User: The target is a DUF3006 domain-containing protein from Atopobiaceae: MTAIVDRIEDNNIAVLEINGGEKFLDVPLSELPEGTSQGDVLTHTASGWQRDAAATNKRSLEILSLFNKLFKRD
The starting nanobody is: QVQLQESGGGLVQPGGSLRLSCAASGFTFSHYQMYWVRQAPEKGLEWVSTINGDGSETYYKDSVKGRFTVSRDNAKNTLYLQMNSLKPEDAAQYYCARESGGGEHGDRSVYRGQGTQVTVSS

Folding the sequences together gives this model.
């Protein structure tokens, strides 16, 4: 199962986005890998949630789409 | 109130170096991946680099690998970009950024600063 860290709340609850936003799951940050941050892609394995660095890297290019909308408004 | 402020830009000769800084406030800095993005008149927007919340994972556009280093100091709420071996094609307005999250807000967006200009001249 794959998730995206949508945000981390002030009470240290990570909100995970599942299936392109069809479902959100609240998970204590203490149950996630050390260093988990908003924007990380996670994979649930037999040993729990793991960060997926390759998928997170691929997701980085999505920031251009968001920026492009802002700069075209100038 | 999320605020980002870039600094450290300037005029440098080809082959020179600059270190950009981005001061962050209004959010828990260590919980967010940070991005460097640049804009030049002829090339448009380019993604430059990404760093994860604790700084243990860094990612770079291919053309800057080996020349640029992204880092962060979470105790000072500051993001850095060390730029070495600068080339004319690196000249651009540089922005630091944070993704706003798309889930419960319904729409993904970005917070960015005003930018800092890097000029490379012979």
């Amino acid at each position: 199962m794959t998730a995206i860290v949508d945000r981390i709340e002030d009470n240290n609850i990570a909100v995970l986005e599942i299936n392109g936003g069809e479902k959100f799951l609240d998970v204590p940050l203490s149950e996630l890998p050390e260093g988990t941050s908003q924007g990380d892609v996670l994979t649930h394995t037999a040993s729990g949630w793991q960060r997926d660095a390759a998928a997170t890297n691929k997701r980085s290019l999505e920031i251009l789409s968001l920026f492009n909308k802002l700069f075209k408004r100038d | 109130q999320v605020q980002l402020q870039e600094s450290g830009g300037g005029l440098v000769q080809p082959g020179g170096s600059l270190r950009l800084s981005c001061a962050a406030s209004g959010f828990t800095f260590s919980h967010y991946q940070m991005y460097w993005v640049r804009q030049a008149p002829e090339k448009g927007l380019e993604w430059v680099s990404t760093i994860n919340g604790d700084g243990s994972e860094t990612y770079y556009k291919d053309s800057v690998k080996g020349r640029f280093t992204v880092s962060r100091d979470n105790a000072k709420n500051t993001l850095y970009l060390q730029m070495n071996s600068l080339k004319p094609e690196d000249a651009a307005q540089y922005y630091c950024a944070r993704e706003s999250g798309g889930g419960e807000h319904g729409d993904r967006s970005v917070y960015r600063g005003q930018g800092t200009q890097v000029t490379v001249s012979s």
Where do they meet?

Expert: All structures and binding effects here are computed, not measured. With each chain numbered sequentially, the nanobody's framework covers a hydrophobic helical surface around target I63, L64, F67 and F71. CDR1 and CDR2 meet target G35 to D40 and R51, while CDR3 reaches target D6, R7 and R59. Each candidate is compared with its parent, the best design so far.

User: CDR3's A97 rests against target F67. How would A97Y change engagement?

Expert: Predicted engagement is about unchanged, so the parent stays. Tyrosine still meets target F67, but binder Y35 replaces V37 and L45 there, suggesting packing is merely redistributed.

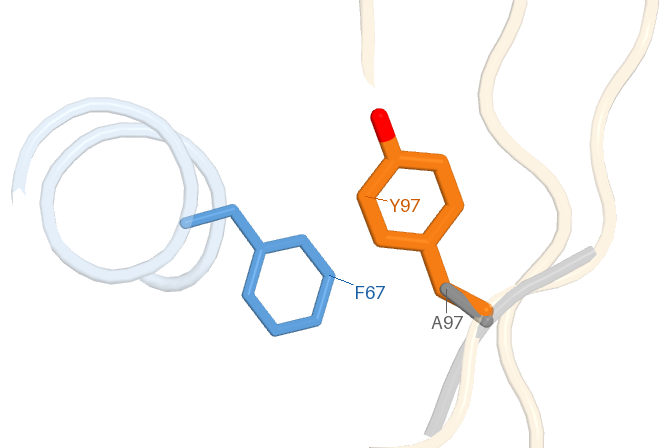
A97Y beside target F67, with the old side chain gray, the new one orange and target residues blue. Only one of the repeated predictions is pictured each time, with dashes for its possible hydrogen bonds; only those that persist from model to model count as bonds in the text.

User: CDR1's S30 grazes target S37. Does S30G help or hurt?

Expert: Neither, by prediction, so serine stays. Glycine is similarly peripheral, and binder E104 loses its salt bridge to target R7 without evident cost.

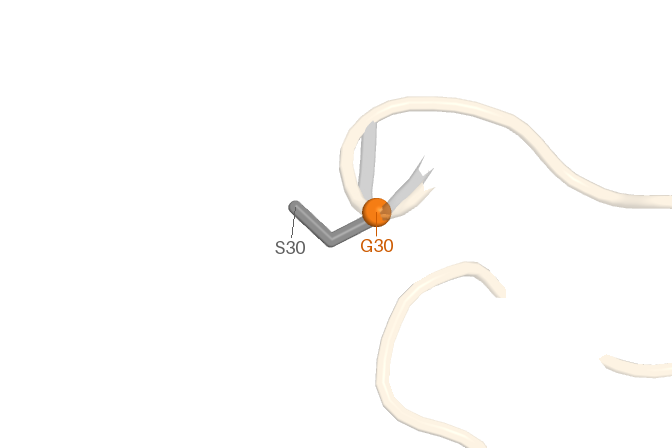
S30G, with no target residue near enough to draw.

User: The backbone of CDR2's G53 hydrogen-bonds to target S37. Any benefit from G53Q?

Expert: None; it is a predicted liability and is dropped. No reliable pose emerges, so crowding by the added side chain is only a guess.

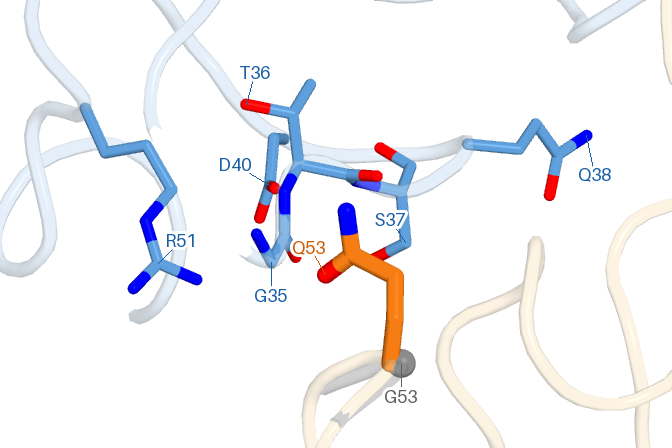
G53Q laid onto the parent's pose, near target G35, S37 and D40.

User: CDR2's D54 contacts target G35, and CDR3's G101 brushes target D6 and Q38. Is D54I/G101I predicted to strengthen or weaken binding?

Expert: Neither; predicted binding holds, and the parent stays. I54 still meets target G35, while I101 only skims target D6. Neither isoleucine seems to find a hydrophobic pocket.

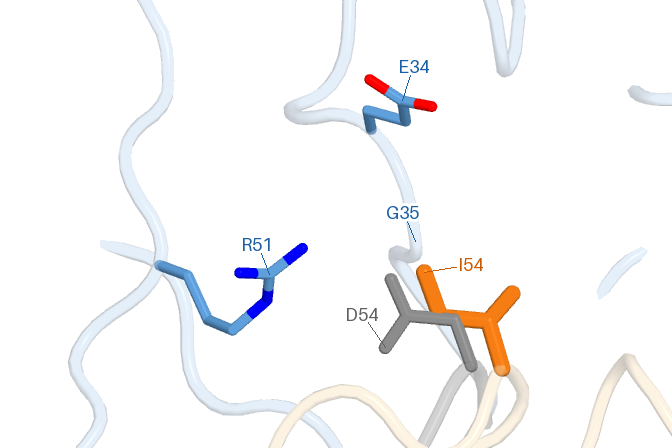
D54I near target E34, G35 and R51.

User: CDR3's E104 forms a salt bridge with target R7. Is E104G a better binder than the parent?

Expert: No, they are predicted to be on par, so glutamate stays. Glycine only grazes target D6, E17 and F24, suggesting the bridge contributes little.

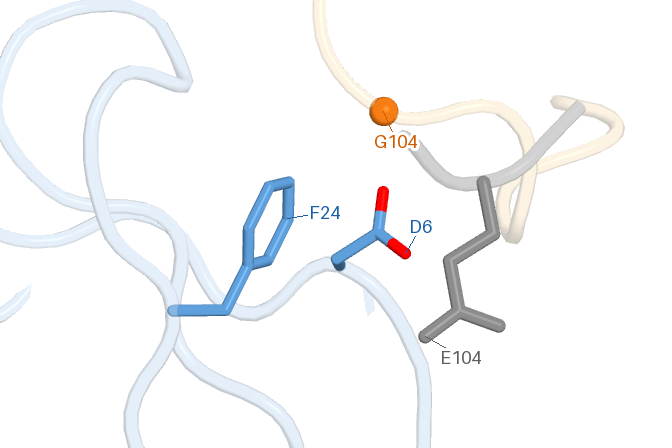
E104G near target D6 and F24, with the parent laid onto the new pose.

User: CDR1's Q33 lies against target G39 and hydrogen-bonds to target D40. How does Q33D look?

Expert: Very promising: predicted binding improves greatly, making this the parent. D33 hydrogen-bonds to target S37 and the backbone of D40, and pairs backbones with target Q38. The shorter carboxylate probably fits this loop's donors well enough to outweigh D40's like charge. Binder D54 also gains a salt bridge to target R51.

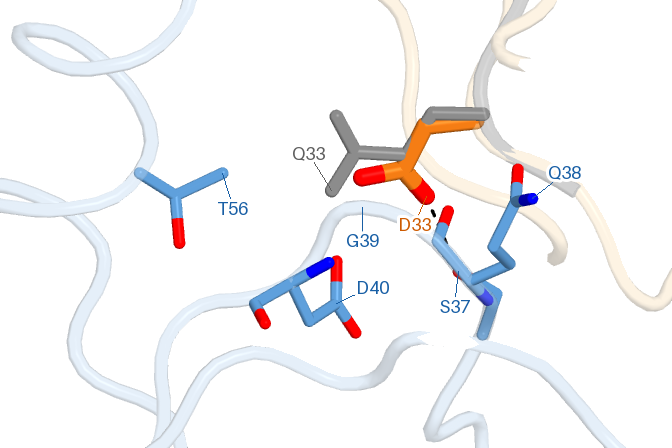
Q33D among target S37, Q38, G39 and D40.

User: CDR2's N52 lightly touches target G35, S37, D40 and R51. How would N52L change engagement?

Expert: Modelled engagement stays level, so asparagine remains. Leucine makes similarly faint contacts, apparently finding little to bury in these polar surroundings.

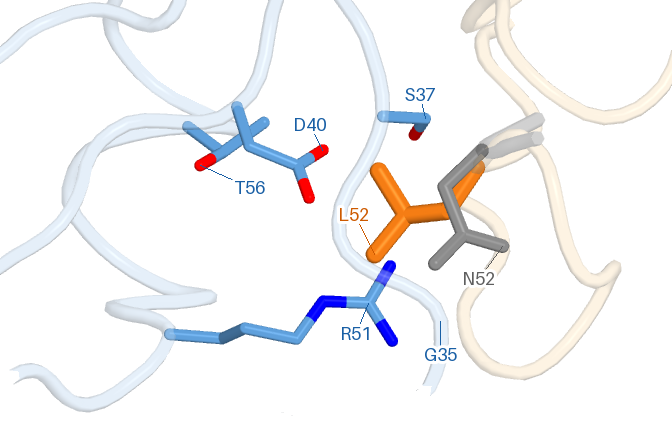
N52L near target G35, S37, D40 and R51.

User: CDR2's E57 skims target A53, and binder E104 now only brushes target R7 and F24. Does E57Y/E104K help or hurt?

Expert: Neither, in the predictions, and the parent stands. Y57 settles against target R51 and A53, while K104 grazes target F24. Binder D54 and S56 lose their polar links to R51, possibly cancelling the added packing.

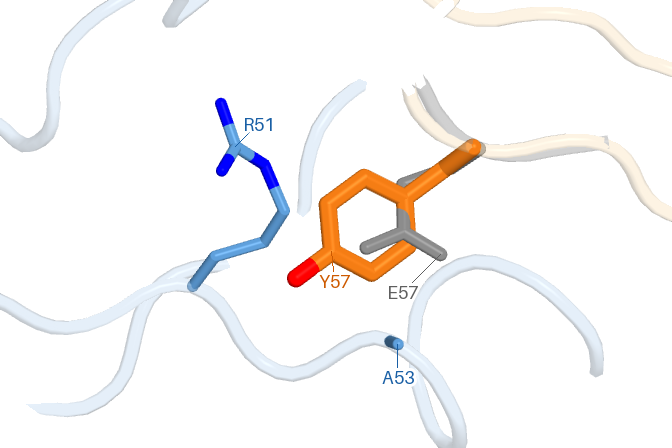
E57Y beside target R51 and A53.

User: Binder D33 hydrogen-bonds along target S37 to D40. Any benefit from D33F?

Expert: None; it is a large predicted liability, so aspartate stays. Phenylalanine covers the loop and target T56, keeping the backbone bond to target Q38 but losing those to S37 and D40. Packing apparently cannot replace them.

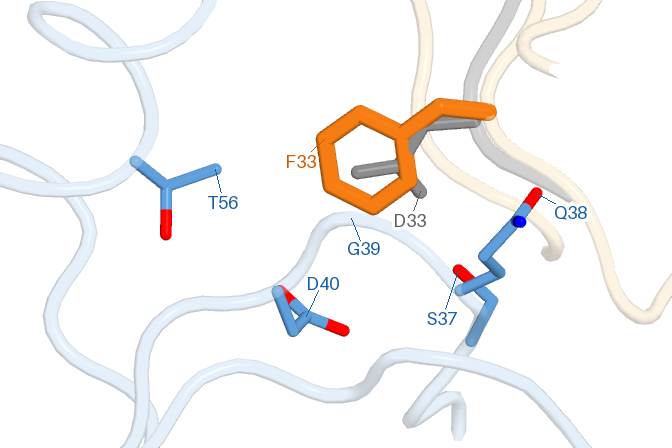
D33F among target S37 to D40 and T56.

User: At that same loop-bound aspartate, is D33Y predicted to strengthen or weaken binding?

Expert: Predicted to weaken it greatly, so D33 remains. Tyrosine hydrogen-bonds to target D40, but the bonds to target S37 and Q38 disappear, and binder W47 and T50 lose target S60. Both rings may be too bulky here.

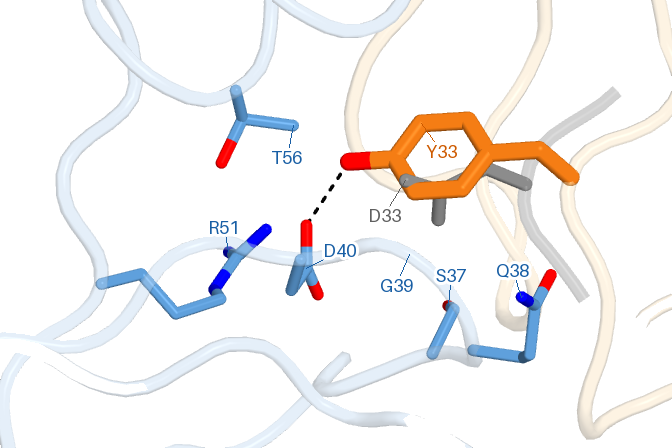
D33Y among target S37 to D40, R51 and T56.

User: CDR3's S100 just reaches target Q38. Does S100N bind better than the parent?

Expert: No, they are computed to be on par, and serine stays. Asparagine makes the same marginal contact, which probably explains the tie.

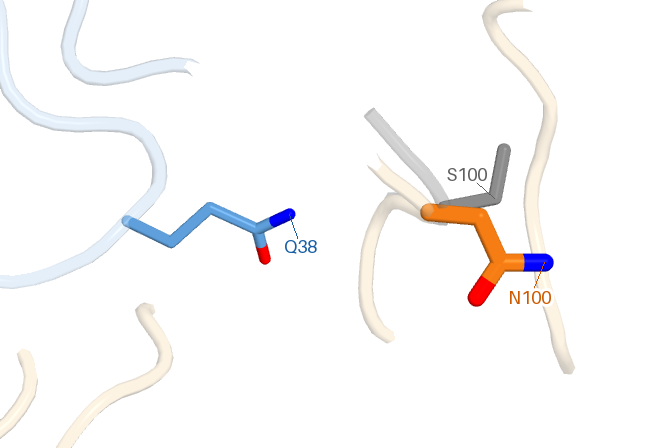
S100N near target Q38.

User: Binder E57 grazes target A53, and binder G101 skims target D6 and Q38. How does E57D/G101P look?

Expert: Promising: predicted binding improves, and this becomes the parent. D57 takes over the salt bridge to target R51 from binder D54, P101 nestles against target D6 and R7, and binder N52 hydrogen-bonds to target G35's backbone. Proline may also stiffen CDR3, but neither change can be credited alone.

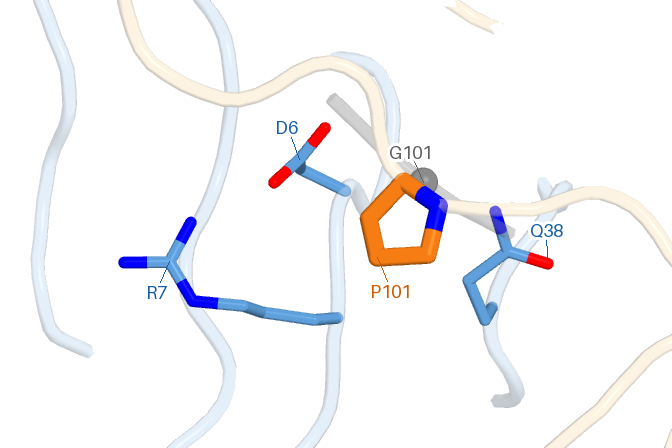
G101P beside target D6, R7 and Q38.

User: CDR1's Y35 sits against target S60 and I63. How would Y35W change engagement?

Expert: It sharply weakens predicted engagement and is discarded. Tryptophan keeps both contacts and hydrogen-bonds to S60's backbone, but binder V37 loses target I63 and binder P101 loses target D6. The larger ring may disturb the surrounding fit.

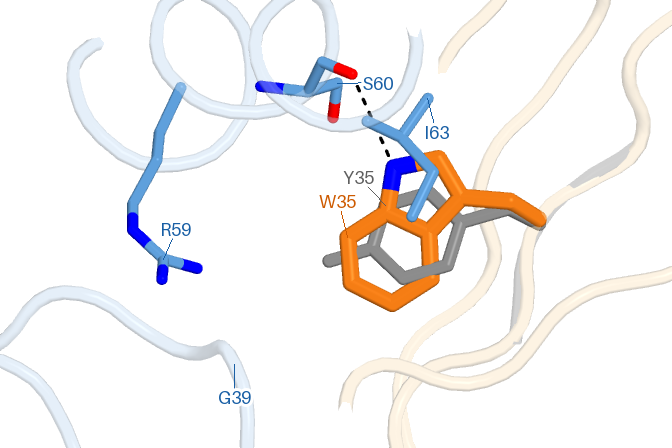
Y35W near target G39, R59, S60 and I63.

User: CDR1's Y32 leans on target Q38. Does Y32E help or hurt?

Expert: It hurts predicted binding, so tyrosine stays. Glutamate still meets Q38, while binder P101 loses its packing with target D6. The contacts explain little, though a ring may cover Q38 better.

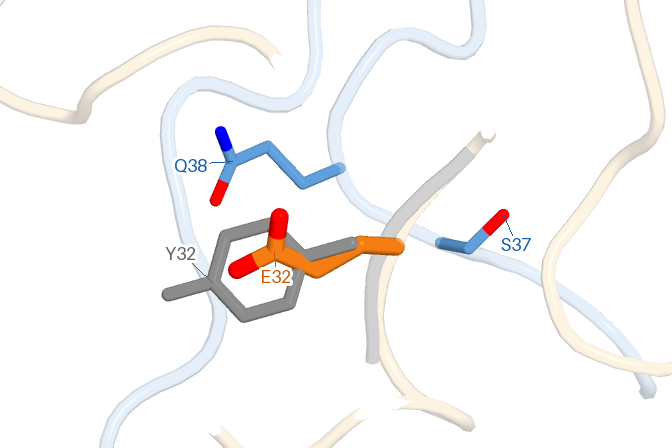
Y32E beside target S37 and Q38.

User: Binder D54 rests against target G35. Any benefit from D54G?

Expert: Yes, a predicted benefit, making this the parent. G54 forms a backbone-to-backbone hydrogen bond with G35. Glycine's flexibility probably allows that approach, and binder D57 already supplies the charge for target R51.

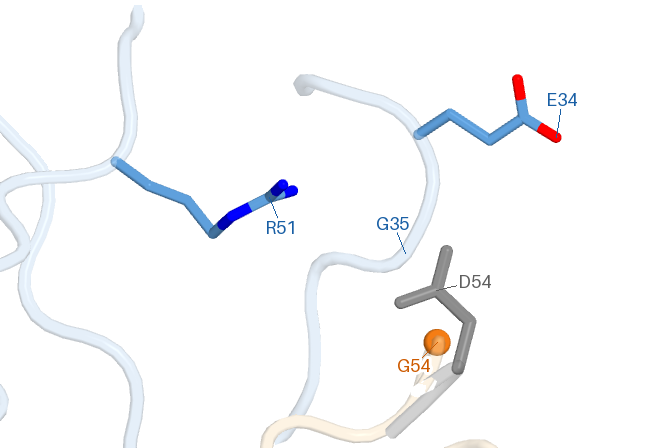
D54G near target E34, G35 and R51.

User: CDR2's Y59 lies across target A53, T56 and N57, and CDR3's S109 brushes target L66. Is Y59K/S109G predicted to strengthen or weaken binding?

Expert: Predicted to weaken it greatly, so the parent stays. The pose is too uncertain to read contacts. Lost aromatic packing is plausible, but a looser CDR3 could also contribute.

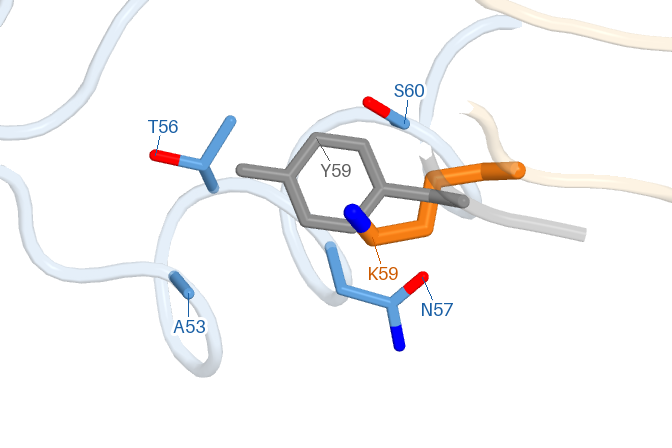
Y59K with target A53, T56, N57 and S60.

User: Which design is best overall?

Expert: Q33D/D54G/E57D/G101P, with a confidently modelled interface and far better predicted binding than the start: QVQLQESGGGLVQPGGSLRLSCAASGFTFSHYDMYWVRQAPEKGLEWVSTINGGGSDTYYKDSVKGRFTVSRDNAKNTLYLQMNSLKPEDAAQYYCARESPGGEHGDRSVYRGQGTQVTVSS

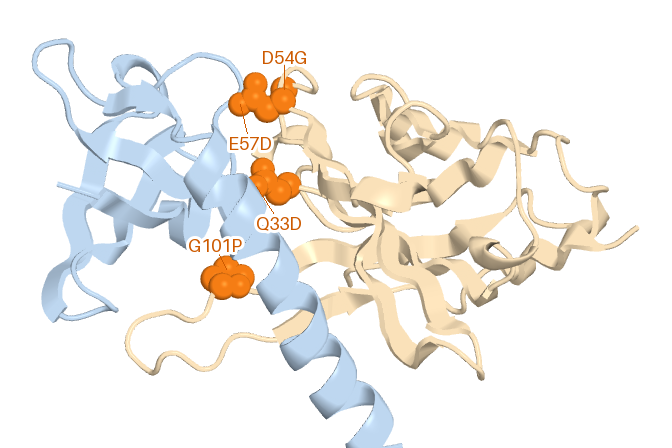
The final complex, with the target pale blue, the binder pale orange and changed side chains as orange spheres.

User: What does this target want from a binder?

Expert: The predictions favor compact hydrogen-bonding partners along target G35 to D40: above all aspartate at binder 33, with glycines at 53 and 54. They also favor binder D57 and P101 together, facing target R51 and target D6 and R7 respectively.

They favor keeping binder tyrosines 32, 35 and probably 59. Binder V37, L45, W47, Y95 and V110 cover the target's hydrophobic helical surface, though no candidate tests them directly.

Avoid aromatic rings at binder 33, tryptophan at 35, glutamine at 53 and glutamate at 32. The changes tried at binder 30, 52, 97, 100 and 104 make little predicted difference.